# Designing a minibinder against a Paracoccaceae protein required for attachment to host cells

Target sequence: MLLSKGMRVLVADETRAFLLETEGTADAPMLRVLGECRAAPEVEFSDKPGREGDRATGHGTAFEQGDPERVGQERFARDLVAFLGTHAGEARLVLVAPPRMLAALRAVLPEALCDRIVAQLDKTLTGHPLPEVAQVLAAALDPV

Starting binder: SEYERNLENRRIRRRLWREYKRLKKFVDEDYVDVEVNGIKYRVYKAHERKRPSLWIELPNGVIKYYRVN

Predicted structure:
């Protein structure tokens, strides 16, 4: 498959994501940033004033099994799906993220978005300049 | 590529789905590794409600979406 003009690329890690749009051609790809999404702060396990019914209390924390990292990743994945629904239009999509973030996204992606996702890449590129991101995408999506 | 051409064959996608269903219960991960024609694929379930579908990690590390049927 070729990297083509008008594709949108979500580049994410566990804390932030950038939505990019491809411009130019497969042999001279360029990217521009369409938007950014950041993970919400995790809910803490602290007892807060005004929660009198919570004294009994494992339930009163309103947490699942006490795995806040996993809960945070699932929450961020849902936020990213909503973000894509608002900002990706009908474009074909590529996801680029670490394995656990990709797994979290796969767990919450609706079928309509899956049909548009042409590839997932297990790479962390959120800290990389756009020309390097473009090179990685071209190599992965358009092998000669 | 050979591994991508294999996945254009519905019979191979159905084999990957059957192997996923059979083997997933023996592993804790959300994927199963399956070998077909000497090629290793990493298979994740996607959707079952309407039509079954898979995310398949290819030997080059790219993960793509396939409908089983």
């Amino acid at each position: 498959m070729l990297l083509s003009k008008g594709m949108r690329v979500l580049v994410a890690d566990e804390t932030r994501a950038f939505l990019l749009e491809t411009e130019g051609t497969a042999d001279a790809p360029m990217l521009r940033v369409l938007g950014e999404c950041r993970a919400a702060p995790e809910v803490e396990f602290s007892d807060k004033p005004g929660r009198e019914g919570d004294r009994a209390t494992g339930h009163g924390t309103a947490f699942e099994q006490g795995d806040p990292e996993r809960v945070g990743q699932e929450r961020f994945a849902r936020d990213l799906v909503a973000f894509l629904g608002t900002h990706a239009g009908e474009a074909r999509l590529v996801l680029v993220a670490p394995p656990r973030m990709l797994a979290a996204l796969r767990a919450v992606l609706p079928e309509a978005l899956c049909d548009r996702i042409v590839a997932q890449l297990d790479k962390t590129l959120t800290g990389h300049p756009l020309p390097e991101v473009a090179q990685v995408l071209a190599a992965a999506l358009d092998p000669v | 590529s050979e591994y991508e051409r294999n996945l254009e064959n519905r019979r191979i996608r159905r084999r990957l789905w059957r192997e996923y269903k059979r083997l997933k219960k023996f592993v804790d991960e959300d994927y199963v590794d399956v070998e077909v024609n000497g090629i290793k694929y990493r298979v994740y379930k996607a959707h079952e409600r309407k039509r079954p579908s898979l995310w398949i990690e290819l030997p080059n590390g790219v993960i793509k979406y396939y409908r089983v049927n």

All structures and effects described here come from computation, not from experiment.

## Round 1

The binder's D30 grazes target A103 and R106, while its W55 rests against target R106, C114, I117 and Q120. What does D30N+W55Y do?

Prediction: Binding is greatly reduced, and no reliable complex emerges. The smaller ring may cover tryptophan's patch poorly, but neither swap is tested alone.

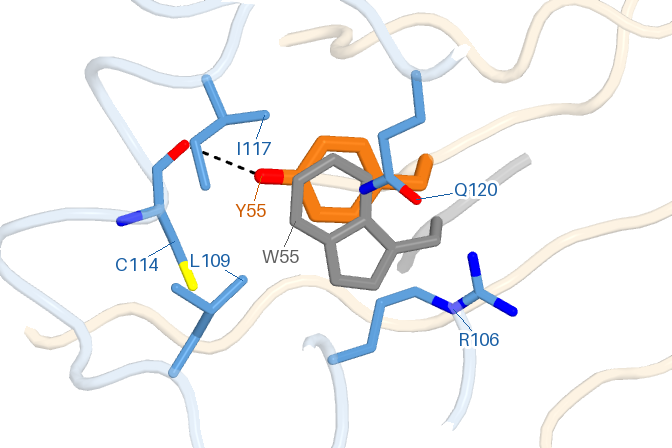
W55Y near target R106, C114, I117 and Q120, with the old side chain gray, the new one orange and target residues blue. Dashes in these pictures mark polar contacts in a single prediction; the discussion ignores those that don't recur across predictions.

## Round 2

Binder I63 lies against target Q120, and their backbones share a hydrogen bond. How does I63S fare?

Prediction: It ranks lower. The backbone bond survives, but serine loses the side-chain contact, suggesting that isoleucine's bulk contributes.

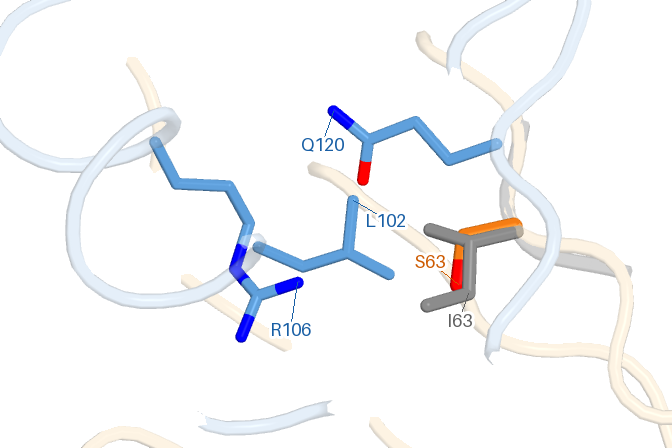
I63S beside target L102, R106 and Q120.

## Round 3

Binder V34 has no lasting target contact, and loop residue H47 touches target P110 and E111. What follows from V34I+H47P?

Prediction: The predicted effect is positive, and this becomes the current lead. P47 meets target A107, while binder R49 gains contact with target E111 and a hydrogen bond to the L109 backbone. Proline may stiffen the loop usefully, though I34, still without steady contact, could help indirectly.

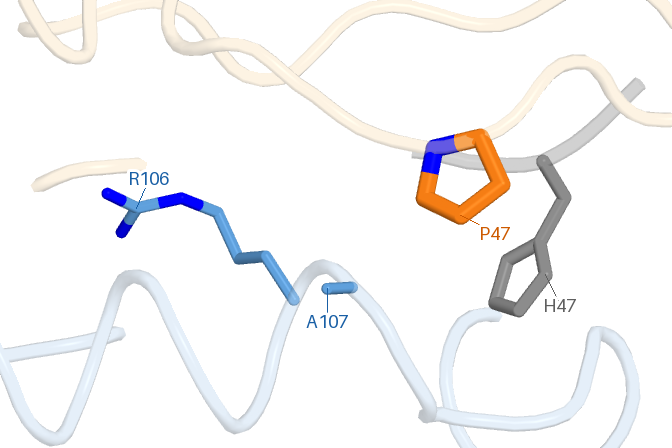
H47P near target R106 and A107, with the old binder laid onto the new pose.

## Round 4

K64, on the binder's fourth strand, only brushes target V118. Does K64E matter?

Prediction: It ranks far lower, with no dependable binding arrangement. So faint a contact does not explain this, although the charge reversal might.

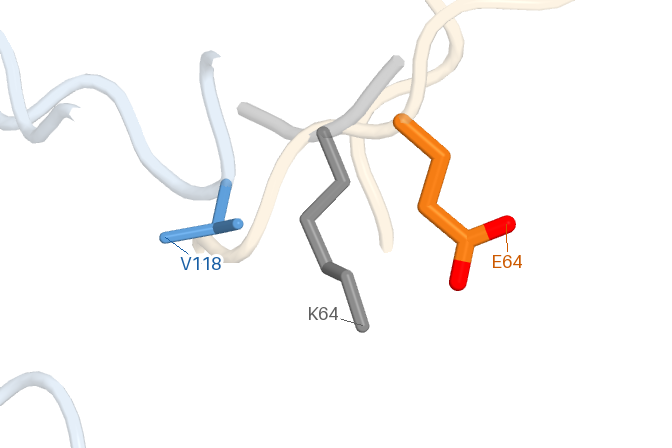
K64E beside target V118.

## Round 5

Binder V62 sits against A119 and L121 on a target strand. What happens with V62W?

Prediction: The swap is predicted to impair binding severely, and the complex cannot be placed with confidence. Tryptophan is probably too bulky where the strands meet.

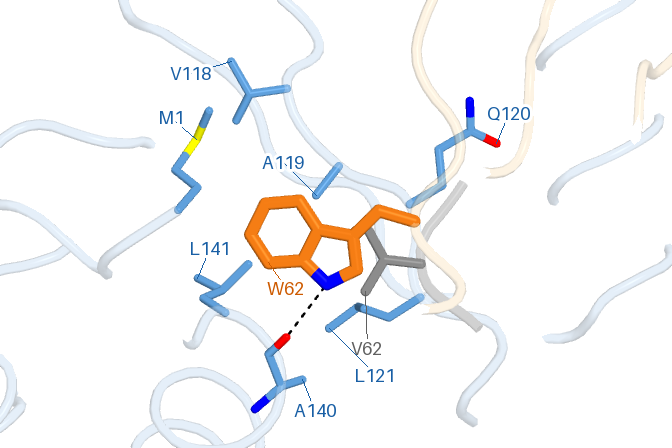
V62W among target A119, L121 and A140.

## Round 6

In the current lead, binder R67 makes only glancing contact with target D115. How does R67H compare?

Prediction: Predicted binding is improved, and the swap is kept. H67 hydrogen-bonds to target D115, although binder R51 loses a salt bridge with target E111. The shorter side chain may suit the distance to the aspartate.

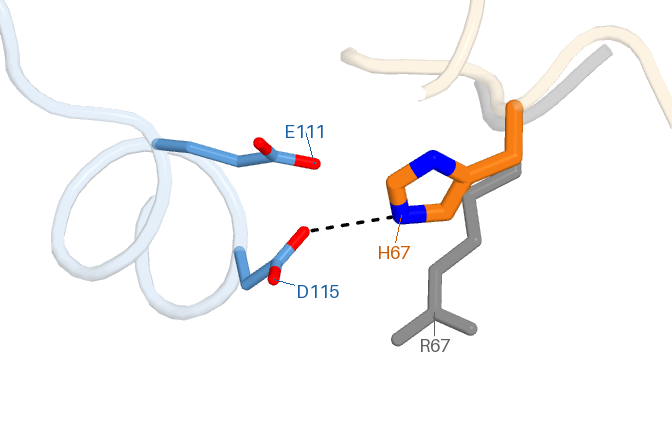
R67H near target E111 and D115.

## Round 7

E57, on the binder's third strand, has no consistent partner on the target. What does E57K change?

Prediction: It ranks higher and joins the current lead. K57 forms a salt bridge with target D122, and binder I63 regains contact with target Q120, lost in round 3. Pairing opposite charges likely outweighs the loss of binder N60 and V62 contacts with target A140.

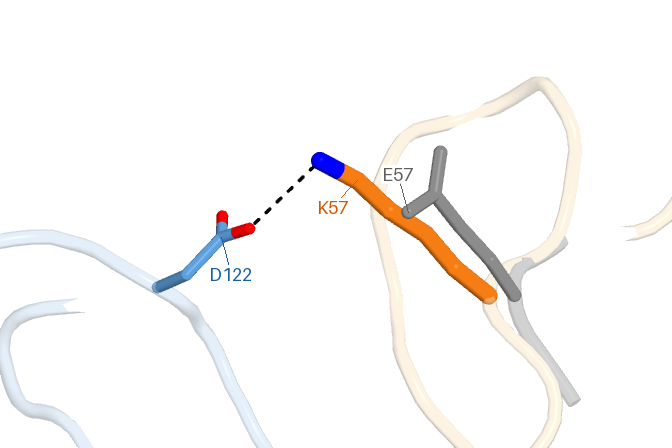
E57K beside target D122.

## Round 8

Binder I63 now touches target Q120 and D122, and binder Y65 lies against target C114 and D115. What is the effect of I63V+Y65H?

Prediction: The predicted effect is strongly negative. V63 loses target D122, and H65 leaves target C114 while hydrogen-bonding to the I117 and V118 backbone. The new bonds may not repay the lost packing, but the swaps cannot be judged separately.

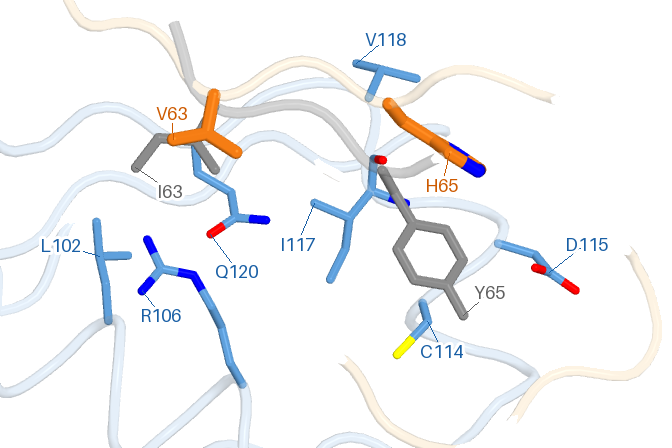
I63V+Y65H near target C114, D115, I117, V118 and Q120.

## Round 9

Besides touching target Q120 and D122, binder I63 holds its backbone bond to Q120. How does I63Y perform?

Prediction: It ranks much lower. Tyrosine keeps these contacts, reaches target R106 and hydrogen-bonds to D122, but binder D30 loses a salt bridge with R106. The ring may disturb that arginine, so extra contacts need not mean a better fit.

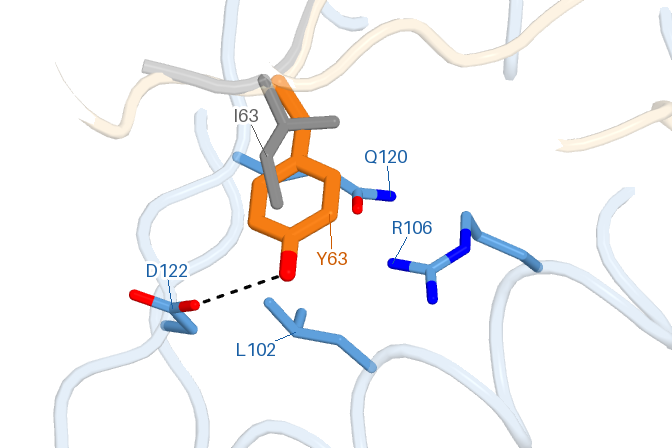
I63Y among target R106, Q120 and D122.

## Round 10

I63L rearranges the same atoms in the binder side chain facing target Q120 and D122. What results?

Prediction: Binding is sharply reduced. Leucine keeps target Q120 but loses D122. The site seems to depend on shape as well as hydrophobicity.

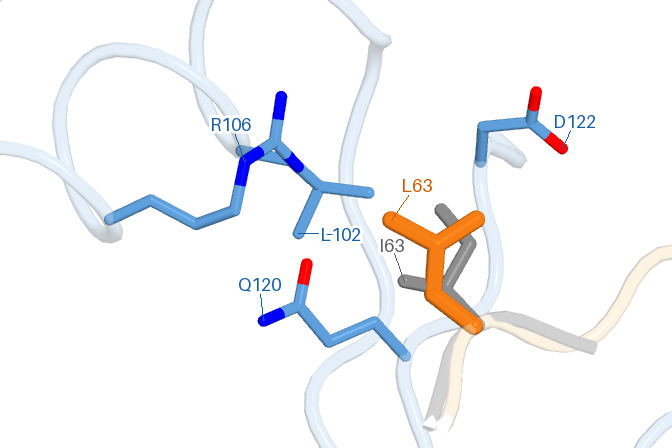
I63L near target Q120 and D122.

## Round 11

The ring of binder Y65 covers target C114 and D115. Where does Y65L rank?

Prediction: It ranks far below the current lead. Leucine retains only target C114, and the hydrogen bonds from binder H67 to target D115 and binder R49 to target L109 disappear. Tyrosine's broad ring may keep this region aligned.

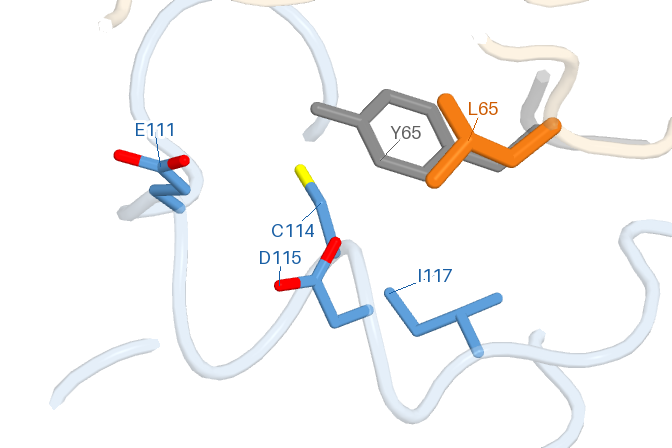
Y65L beside target C114 and D115.

## Round 12

Binder Y44 leans on target R106, and binder Y65 on target C114 and D115. What does Y44T+Y65D bring?

Prediction: The pair is predicted to impair binding, and the binder sits differently. T44 has no stable contact, while D65 touches target I117 and hydrogen-bonds with Q120 and the V118 backbone. Losing either ring could cause the shift.

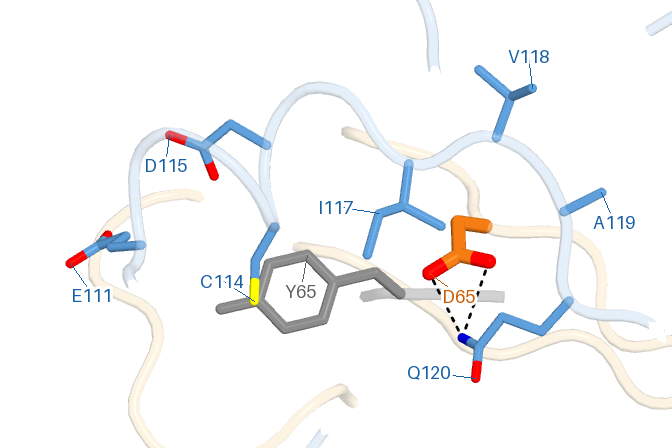
Y65D near target I117, V118 and Q120.

## Round 13

Binder P47 contacts target A107, and binder I63 contacts target Q120 and D122. How does P47A+I63V turn out?

Prediction: The predicted effect is large and negative. A47 only skims target R106 and A107, and V63 again loses D122. Trimming either side chain may loosen the fit.

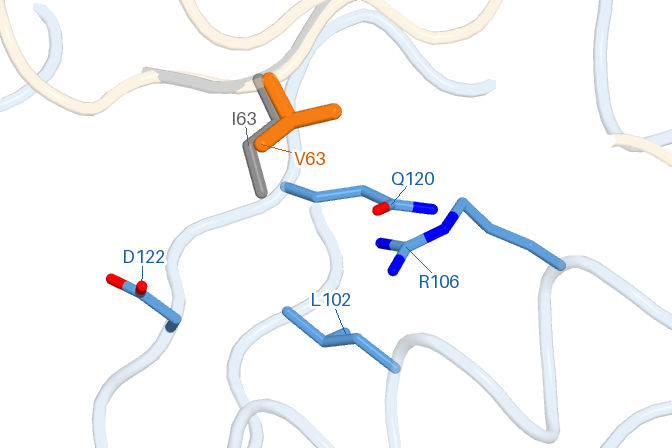
I63V near target Q120 and D122.

## Round 14

Binder K57 forms a salt bridge with target D122. What happens with K57H?

Prediction: It ranks far lower and yields no trustworthy complex. Histidine is shorter and mostly uncharged, so it probably cannot sustain the bridge. That is an incomplete explanation, since earlier designs with E57 dock without one.

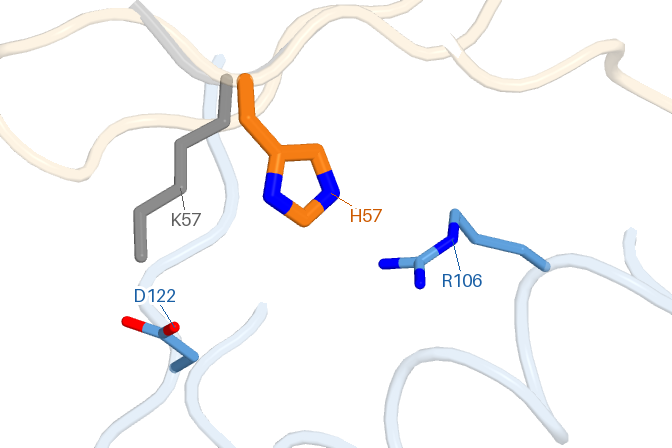
K57H near target R106 and D122.

## Round 15

Binder loop residue A46 just reaches target R106, while binder W55 spans target R106, C114, I117 and Q120. What comes of A46Y+W55L?

Prediction: Binding is heavily reduced. Y46 touches target R106 and hydrogen-bonds to its backbone, but L55 retains only R106, and binder D30 and Y44 lose their hold on it. Lost tryptophan coverage, crowding by the tyrosine, or both may be responsible.

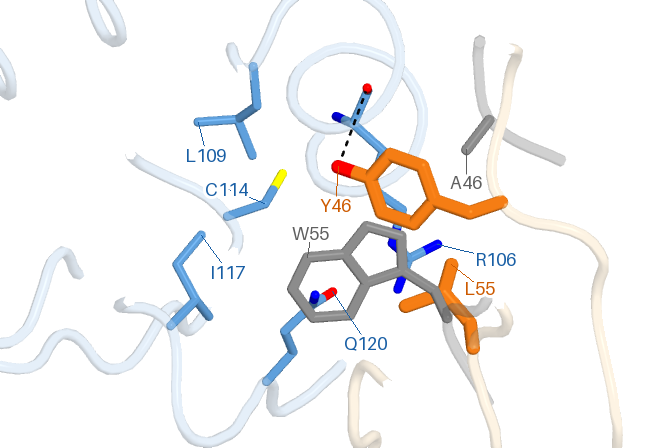
A46Y+W55L around target R106, C114, I117 and Q120.

## Round 16

Binder D30 now touches target A103 and forms a salt bridge with R106, which binder A46 grazes. How does D30N+A46L compare?

Prediction: The pair ranks much lower. L46 reaches target C114, but neutral N30 loses the bridge and hardly meets A103 or R106. The missing charge is a plausible cause, though leucine may contribute.

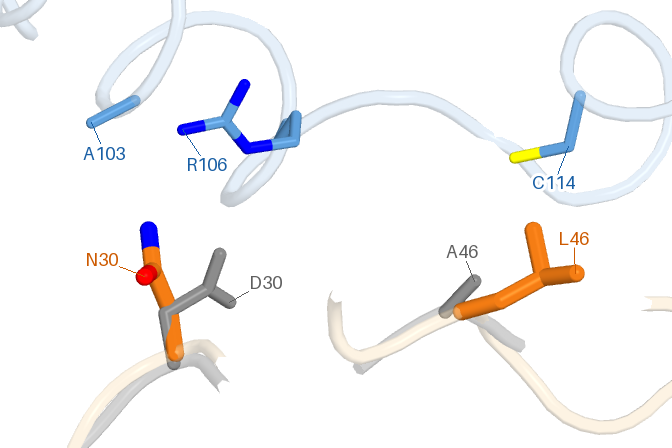
D30N+A46L near target A103, R106 and C114, with the old binder laid onto the new pose.

## Round 17

Binder I63 sits against target Q120 and D122. What does I63N do?

Prediction: The predicted effect is negative. Like serine, asparagine keeps only the backbone bond to target Q120. Isoleucine's particular shape appears to matter, though the contacts do not explain why these polar swaps cost less than leucine.

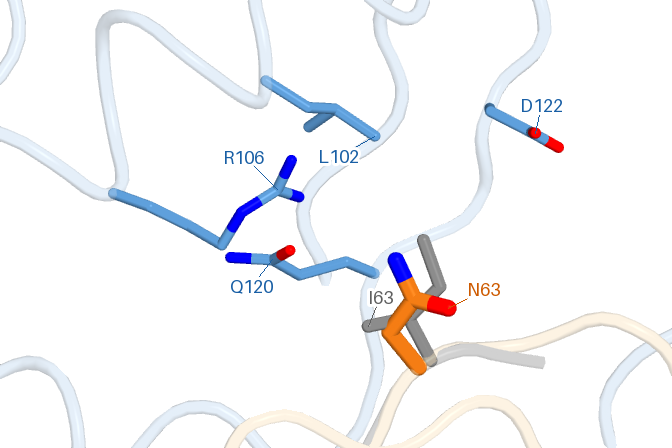
I63N beside target Q120 and D122.

## The final design

The best design is the lead from round 7. It carries V34I+H47P+E57K+R67H, ranks far higher than the start and has a confidently predicted interface.

Final binder: SEYERNLENRRIRRRLWREYKRLKKFVDEDYVDIEVNGIKYRVYKAPERKRPSLWIKLPNGVIKYYHVN

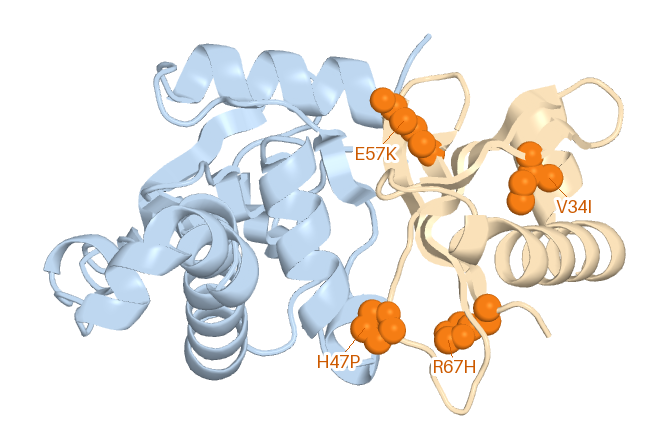
The final complex, with the target pale blue, the binder pale orange and the side chains that differ from the start as orange spheres.

## What this target wants

The predictions favor a binder strand that hydrogen-bonds to the backbone of target Q120. Along it, they favor compact V62 against target A119 and L121, isoleucine at 63 against target Q120 and D122, and tyrosine at 65 over target C114 and D115.

Binder W55 covers the middle of the site, with Y44 beside target R106 and P47 against target A107, though these positions are only tested in paired swaps. Around them, the predictions favor complementary polar partners: binder D30 for target R106, K57 for target D122, H67 for target D115 and R49 for the target L109 backbone.

They disfavor great bulk at binder position 62, an acid at 64, histidine at 57, every tested replacement for I63, and designs that shrink the rings at 55 or 65, even when new contacts appear.